Biochemist: The target is a CENP-V/GFA domain-containing protein from Pseudomonadota, possibly just one domain of it: MSEFTGSCHCGEISYTFKGEILRQINCHCKNCRKSSGGPYLANIFVSEGNLLIKGAPMEYQHLADSGNQMTKKFCGNCGAQMFSLGSGRPGIVSIRGGTIDDLEIIQPAINIFVSSKIQSTPLDESLATYDKMPS

The starting minibinder is: GGSSLLEKILLKFGERVSPSFRRYAEEKLENMSEEEIKEAFEEFLRMLEEGDDEDKMDFFIFLDQFDDEMREVIEEYMEELLSA

The predicted pose of the binder on its target:
């Protein structure tokens, strides 16, 4: 059971979460890098029903290669990307970890798609690490 | 139906799946025939083979909602679909 808050840079979009964090994954794939603008993306996966969003994020919708619907939610004022939804994981939201207020919440378990990692990005060697996905 | 994949999942693992997955599964599968369920799983397998990196991460997270026993049930039915 975890309870935390977060916001975009300007504060117009904020959220409260109360529930169980399902997974924390640092993803180095191209899609995560390009969608976030960072060298990797700290994905905090949670149940959508436990997330209360204040404000009105804008949306970028696209299809994954499988045909699954993907939705990236971001602040229209400051541009901060905050959430991702995918029809391949219905009812589960990825919170962009950098938006979380309490930094002790961020405890990633694994690194994935490190075959696409930017060379200069340091890697926490204590974490399980996969070139692509765990089998 | 008494042998549908949805019914087997709900009977075996009732409270062990997330409320969000339960609602999704009930809405998606509750009124489907056995043949429609088979076709849905065949399409799901195709998605895994043809998916990009986000698809693969999403599938990992989806499977992570099942405990080991439920995951084995799902994998068994996926293998049956592949072998048919």
């Amino acid at each position: 059971m975890s309870e935390f808050t977060g916001s975009c840079h300007c504060g117009e979009i904020s959220y409260t979460f109360k529930g169980e964090i399902l997974r924390q994954i640092n993803c180095h794939c191209k899609n995560c890098r390009k969608s976030s603008g960072g060298p990797y993306l700290a994905n905090i996966f949670v149940s959508e029903g436990n997330l209360l969003i204040k404000g009105a994020p804008m949306e970028y919708q696209h299809l994954a290669d499988s045909g699954n619907q993907m939705t990236k939610k971001f602040c229209g004022n400051c541009g901060a990307q905050m959430f991702s939804l995918g029809s391949g994981r219905p009812g589960i939201v990825s919170i962009r970890g950098g938006t979380i207020d309490d930094l002790e919440i961020i405890q990633p378990a694994i690194n994935i798609f490190v075959s696409s990692k930017i060379q200069s990005t340091p890697l926490d060697e204590s974490l399980a690490t996969y070139d692509k996905m765990p089998s | 139906g008494g042998s549908s994949l949805l019914e087997k999942i709900l009977l075996k693992f009732g409270e062990r799946v997330s409320p969000s997955f339960r609602r999704y599964a009930e809405e998606k599968l509750e009124n489907m025939s056995e043949e429609e369920i088979k076709e849905a799983f065949e399409e799901f397998l195709r998605m895994l083979e043809e998916g990009d990196d986000e698809d693969k991460m999403d599938f990992f997270i989806f499977l992570d909602q099942f405990d080991d026993e439920m995951r084995e049930v799902i994998e068994e039915y996926m293998e049956e679909l592949l072998s048919a």

Structural biologist: All structures and binding outcomes here are computed rather than measured.

Biochemist: What is the expected outcome of G2A+L6F?

Structural biologist: Binding is likely comparable. Binder positions 2, in the opening loop, and 6, in helix 1, make no steady target contact before or after. The starting design remains the incumbent.

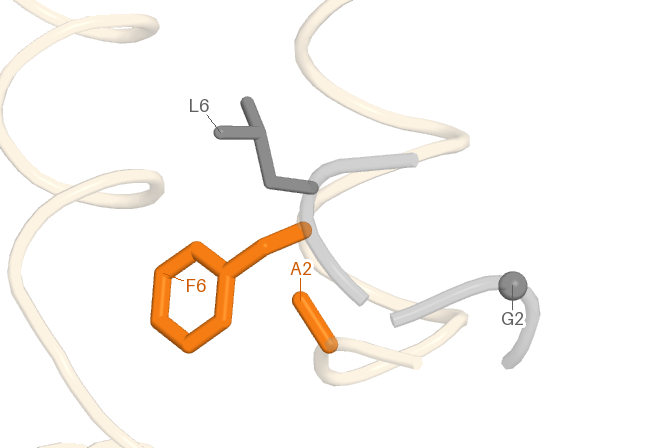
G2A+L6F, with the old binder laid onto the new pose and old side chains gray, new ones orange; target residues, otherwise blue, are too distant to appear. Here and below, any dashes link polar atoms that lie close in one sampled model; only those that persist from model to model count as bonds in the text.

Biochemist: Does D58W+I61W bind more tightly than the incumbent?

Structural biologist: No, predicted binding is far weaker. In binder helix 4, Asp58 touches target Gly88 and forms a salt bridge with Arg89, while Ile61 nestles against target Arg23, Phe45, Arg89 and Ile92. The mutant has no reliable pose, but two tryptophans remove a charge and may crowd the site.

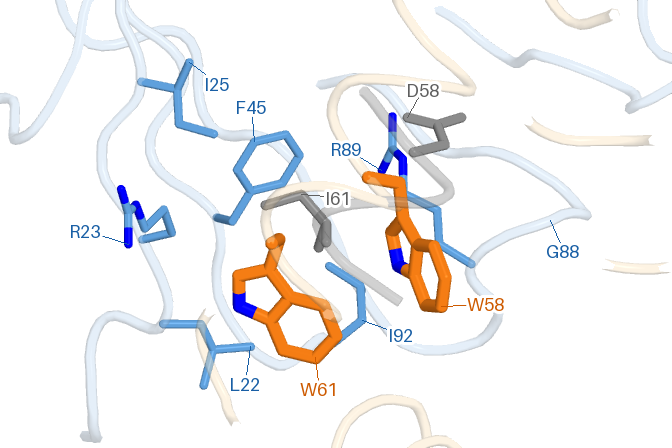
D58W+I61W beside target Arg23, Phe45, Arg89 and Ile92.

Biochemist: Would D53W+E54L be a stronger or weaker candidate?

Structural biologist: Weaker, the predictions suggest. Early in binder helix 4, Asp53 lies against target Cys29 and Phe113, and Glu54 touches target Asn31 and pairs with Lys72. Leucine cannot form that salt bridge, and tryptophan adds bulk. With the new placement uncertain, either could be responsible.

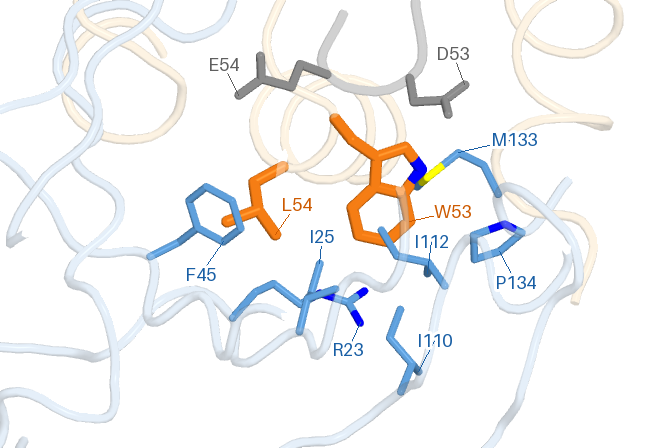
D53W+E54L laid onto the earlier pose, with target Arg23, Ile25, Phe45 and Ile112.

Biochemist: How should D52R+I61T compare?

Structural biologist: Binding is likely much impaired, with no dependable pose. The binder's loop residue Asp52 touches target Ala64 and hydrogen-bonds to the backbone of Asp65, despite their like charges. Arginine might relieve that repulsion, but any benefit is hidden. Threonine at binder position 61 is smaller and more polar than isoleucine, probably a poor match for target Phe45 and Ile92.

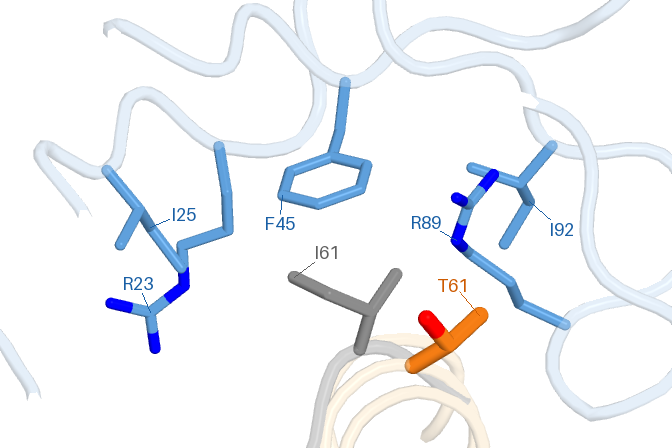
I61T laid onto the earlier pose, near target Arg23, Phe45 and Ile92.

Biochemist: Is binding tighter with S20T+D58T?

Structural biologist: No, it is expected to weaken. Binder Ser20, in helix 2, has no lasting target contact, so I suspect position 58, where neutral threonine cannot form the salt bridge to target Arg89. The uncertain pose leaves that an inference.

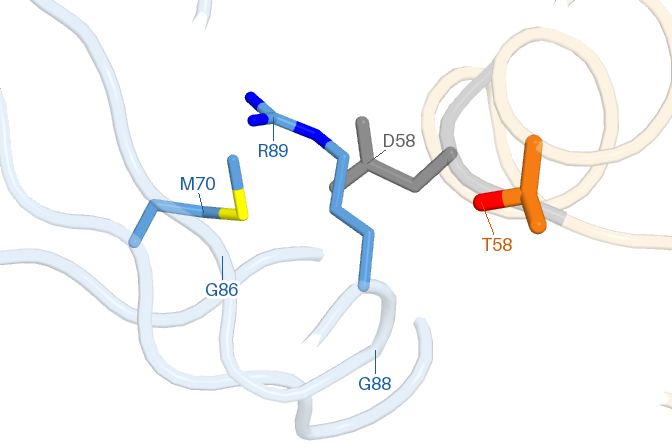
D58T near target Met70, Gly88 and Arg89.

Biochemist: Stronger or weaker with D55S+Q65D?

Structural biologist: Far weaker, by prediction. Binder Asp55, in helix 4, hydrogen-bonds to target Ser66 and Asn68 and to the backbone of Asp65 and Ser66. Serine may be too short to sustain that network. Further along, binder Gln65 rests on target Ile92, an unwelcoming neighbour for a charged aspartate. The mutant's own contacts are unresolved.

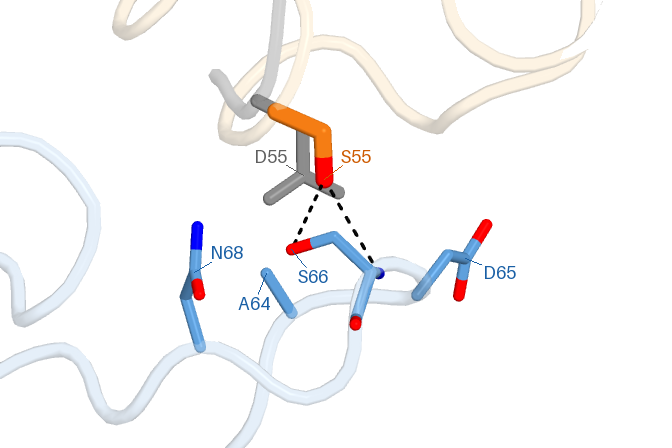
D55S beside target Ala64, Asp65, Ser66 and Asn68.

Biochemist: What is expected of E54L+D58N?

Structural biologist: Likely a large impairment, without a convincing pose. The binder gives up the acids that pair with target Lys72 and Arg89. Asparagine keeps roughly aspartate's shape, so lost charge is a plausible cause, though leucine also changes the shape at 54.

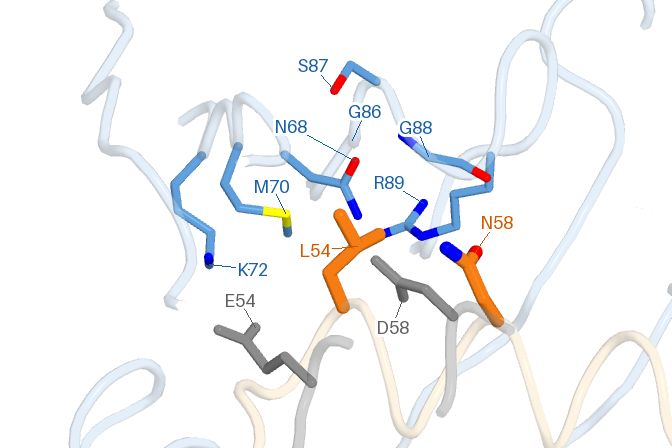
E54L+D58N near target Met70, Lys72 and Arg89.

Biochemist: Does D55T+D58Y tighten binding?

Structural biologist: No, modelled binding is weaker and the placement doubtful. Both binder aspartates become neutral, presumably disturbing the hydrogen bonds around target Ser66 and the pairing with Arg89. Small or aromatic, every replacement for binder Asp58 has lacked its charge and appeared in a poorer mutant.

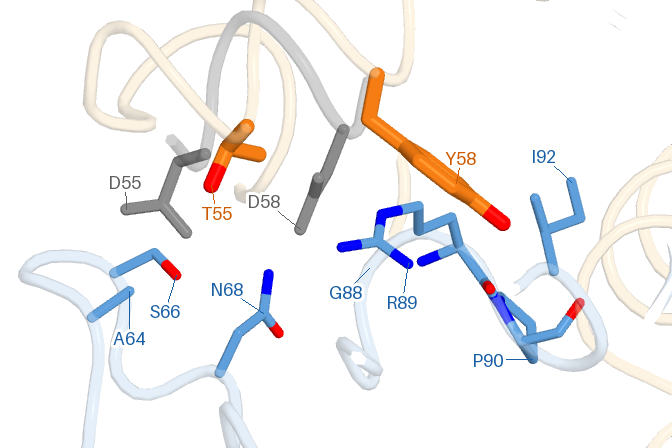
D55T+D58Y laid onto the earlier pose, near target Ser66, Asn68 and Arg89.

Biochemist: Would L6F+M47Q be stronger or weaker?

Structural biologist: Stronger in the predictions, so both substitutions enter the incumbent. Binder Phe6 makes no steady target contact. In helix 3, Gln47 leans on target Ser66 as methionine did, and its amide may suit that polar loop better. Binder Asp55 gains contact with target Ala64 but loses its backbone hydrogen bonds, and binder Asp52 stops packing against target Asp65. These shifts don't clearly explain the gain.

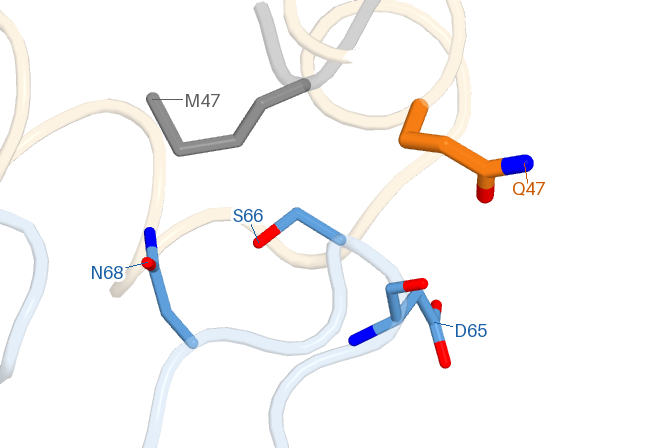
M47Q beside target Asp65, Ser66 and Asn68.

Biochemist: How is Q47M+F60L expected to fare?

Structural biologist: It is likely impaired relative to the new incumbent, with no trustworthy pose. Methionine returns beside target Ser66, while binder helix 4 loses the Phe60 ring that covers target Arg23, Ile25, Met133 and Pro134. Leucine probably fills that broad patch less well, but the reversion could also contribute.

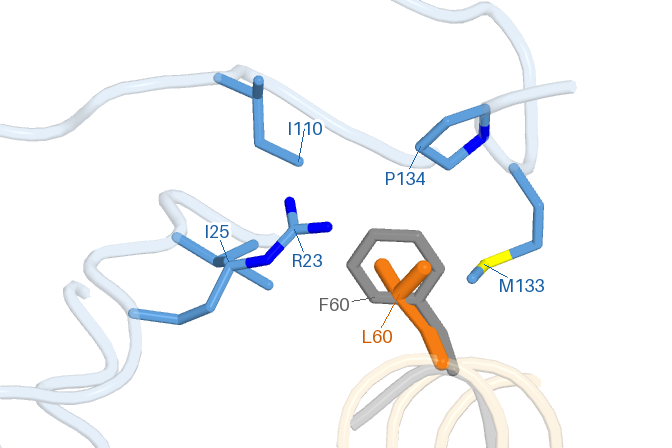
F60L near target Arg23, Ile25, Met133 and Pro134.

Biochemist: Does F13L+G51K bind more tightly?

Structural biologist: No, the prediction is weaker binding. Phe13, in binder helix 1, lies on target Arg89 and Pro90, and leucine offers them no flat ring. Binder Gly51 only grazes target Asp65. Lysine could attract that acid, but might strain a loop that needs glycine's flexibility. No clear pose emerges to settle it.

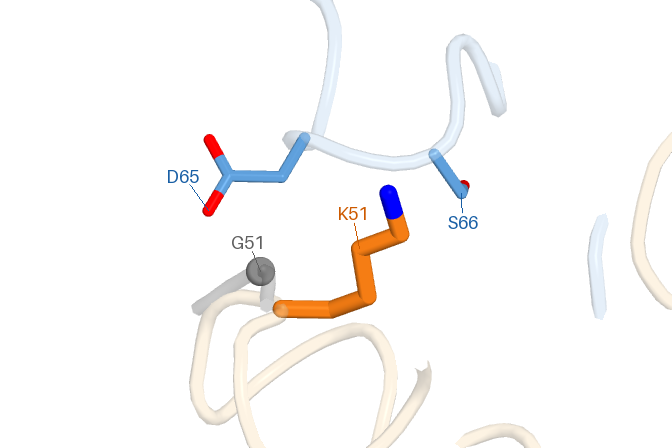
G51K near target Asp65 and Ser66.

Biochemist: Is D52R+E54D a stronger or weaker candidate?

Structural biologist: Much weaker, as computed, with unresolved contacts. Arginine again removes the like charge beside target Asp65 with no evident reward. Binder Glu54 now touches target Met70 as well as Asn31 and Lys72. Aspartate keeps its charge but may lack the reach.

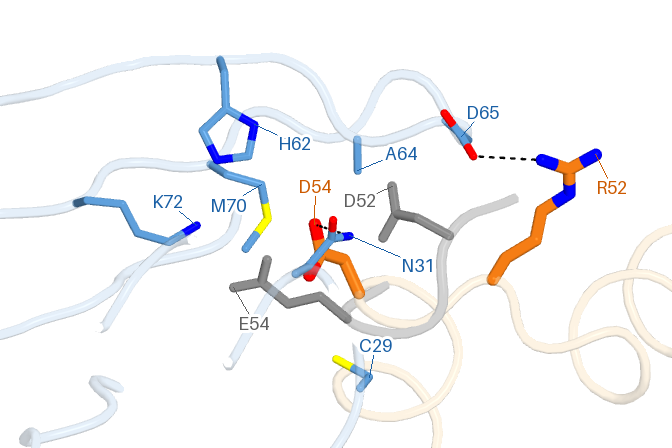
D52R+E54D among target Asn31, Asp65, Met70 and Lys72.

Biochemist: What outcome is expected for D53N+E54M?

Structural biologist: Binding is likely severely impaired, and the pose is uncertain. Asparagine neutralises binder position 53, beside target Cys29 and Phe113. Methionine preserves length at 54 but cannot pair with target Lys72. Together with the leucine and aspartate mutants, this hints that position 54 needs both reach and charge.

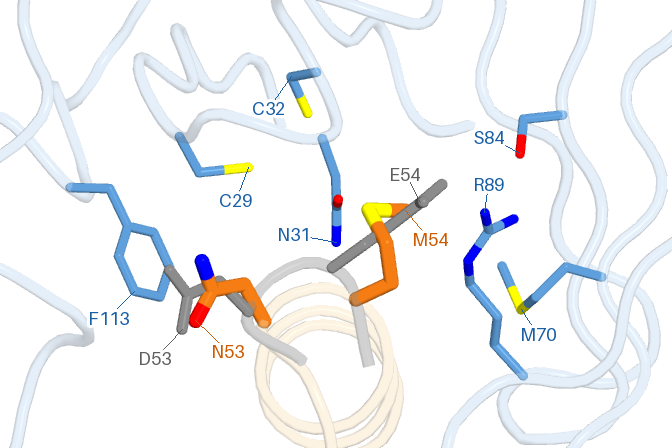
D53N+E54M near target Cys29, Asn31, Met70 and Phe113.

Biochemist: Is binding tighter with F13Y+E50H?

Structural biologist: Yes, far tighter in the model, and this mutant becomes the incumbent. Binder Tyr13 keeps a ring on target Pro90, hydrogen-bonds to its backbone and now touches Ile92 rather than Arg89. Nearby, binder Arg16 gains a salt bridge with target Glu20, and binder Val17 gains a backbone hydrogen bond to target Ser47 and contact with Ile92. Binder Asp55 loses its contact with target Ala64.

In helix 3, His50 brushes target Asp65 and Ser66, where glutamate made no steady contact. Tyrosine's hydroxyl may anchor helix 1, but removing an acid near target Asp65 could help too, so neither substitution gets sole credit.

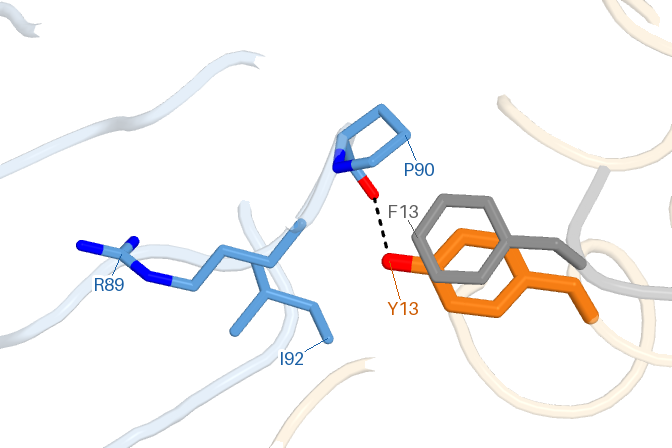
F13Y beside target Arg89, Pro90 and Ile92.

Biochemist: Stronger or weaker with E30G+Q47M?

Structural biologist: Far weaker, the model suggests. Binder position 30 has no steady target contact either way, though glycine may loosen helix 2. Met47 only skims target Ser66 and Asn68, where glutamine packed against Ser66. Binder Tyr13 also loses its hold on target Pro90 and Ile92, suggesting effects beyond the substituted sites.

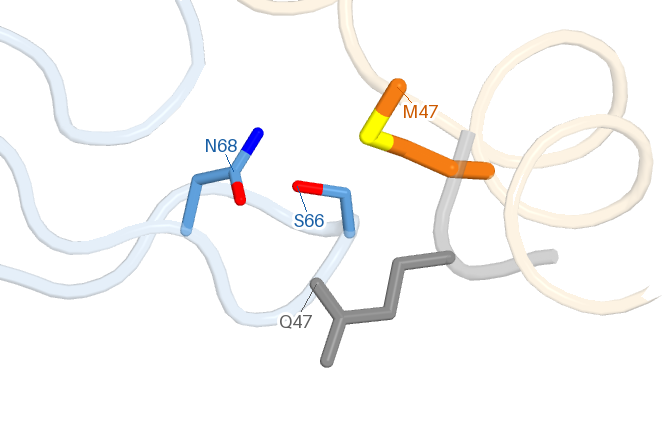
Q47M near target Ser66 and Asn68.

Biochemist: How should S3F+I61A compare with the incumbent?

Structural biologist: Binding is likely greatly impaired. Binder Ile61 touches target Arg23, Ile25, Phe45, Arg89 and Ile92, whereas alanine reaches only Phe45. Phe3, in the binder's opening loop, meets target Ser87 and Pro90, where serine had no steady contact. Binder Phe62 also settles against target Arg89 and Pro90, while Tyr13 loses Pro90 and Ile92. The new contacts apparently cannot repay the losses.

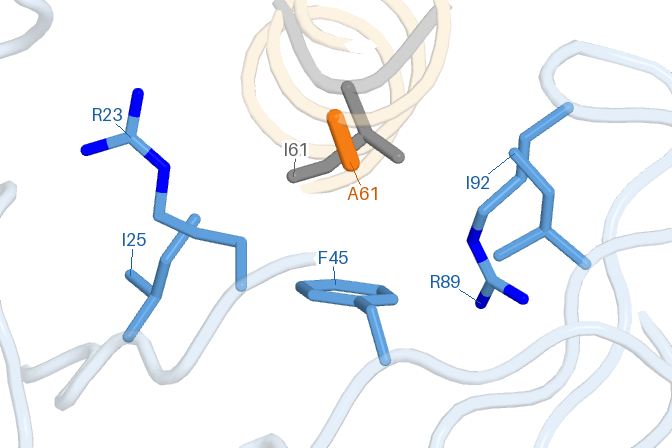
I61A among target Arg23, Ile25, Phe45, Arg89 and Ile92.

Biochemist: Which design comes out best overall?

Structural biologist: The one carrying L6F+F13Y+M47Q+E50H, with a confidently modelled interface and far better predicted binding than the start: GGSSLFEKILLKYGERVSPSFRRYAEEKLENMSEEEIKEAFEEFLRQLEHGDDEDKMDFFIFLDQFDDEMREVIEEYMEELLSA

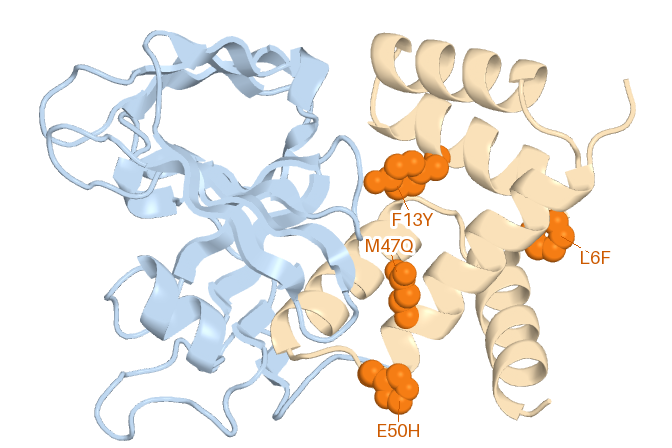
The final complex, with the target pale blue, the binder pale orange and side chains that differ from the start as orange spheres.

Biochemist: What does this target want from a binder?

Structural biologist: The predictions favor a hydrophobic centre on binder helix 4: Met57, never varied, against target Cys27, Phe45 and Ile112, aromatic Phe60 over target Ile25 and Met133, and medium-sized Ile61 against target Phe45 and Ile92. Around it they favor acids, with binder Glu54, Asp58 and Asp64 meeting target Lys72, Arg89 and Arg23 respectively, and binder Asp55 hydrogen-bonding around target Ser66. They also favor binder Tyr13, offering a ring and a hydrogen bond to target Pro90, and polar Gln47 and His50 near target Ser66.

They disfavor neutralising the interface acids, shortening binder Glu54, shrinking Phe60, making Ile61 much smaller or larger, and putting positive charge at 51 or 52. Since the substitutions all come in pairs, each single-position preference remains an inference.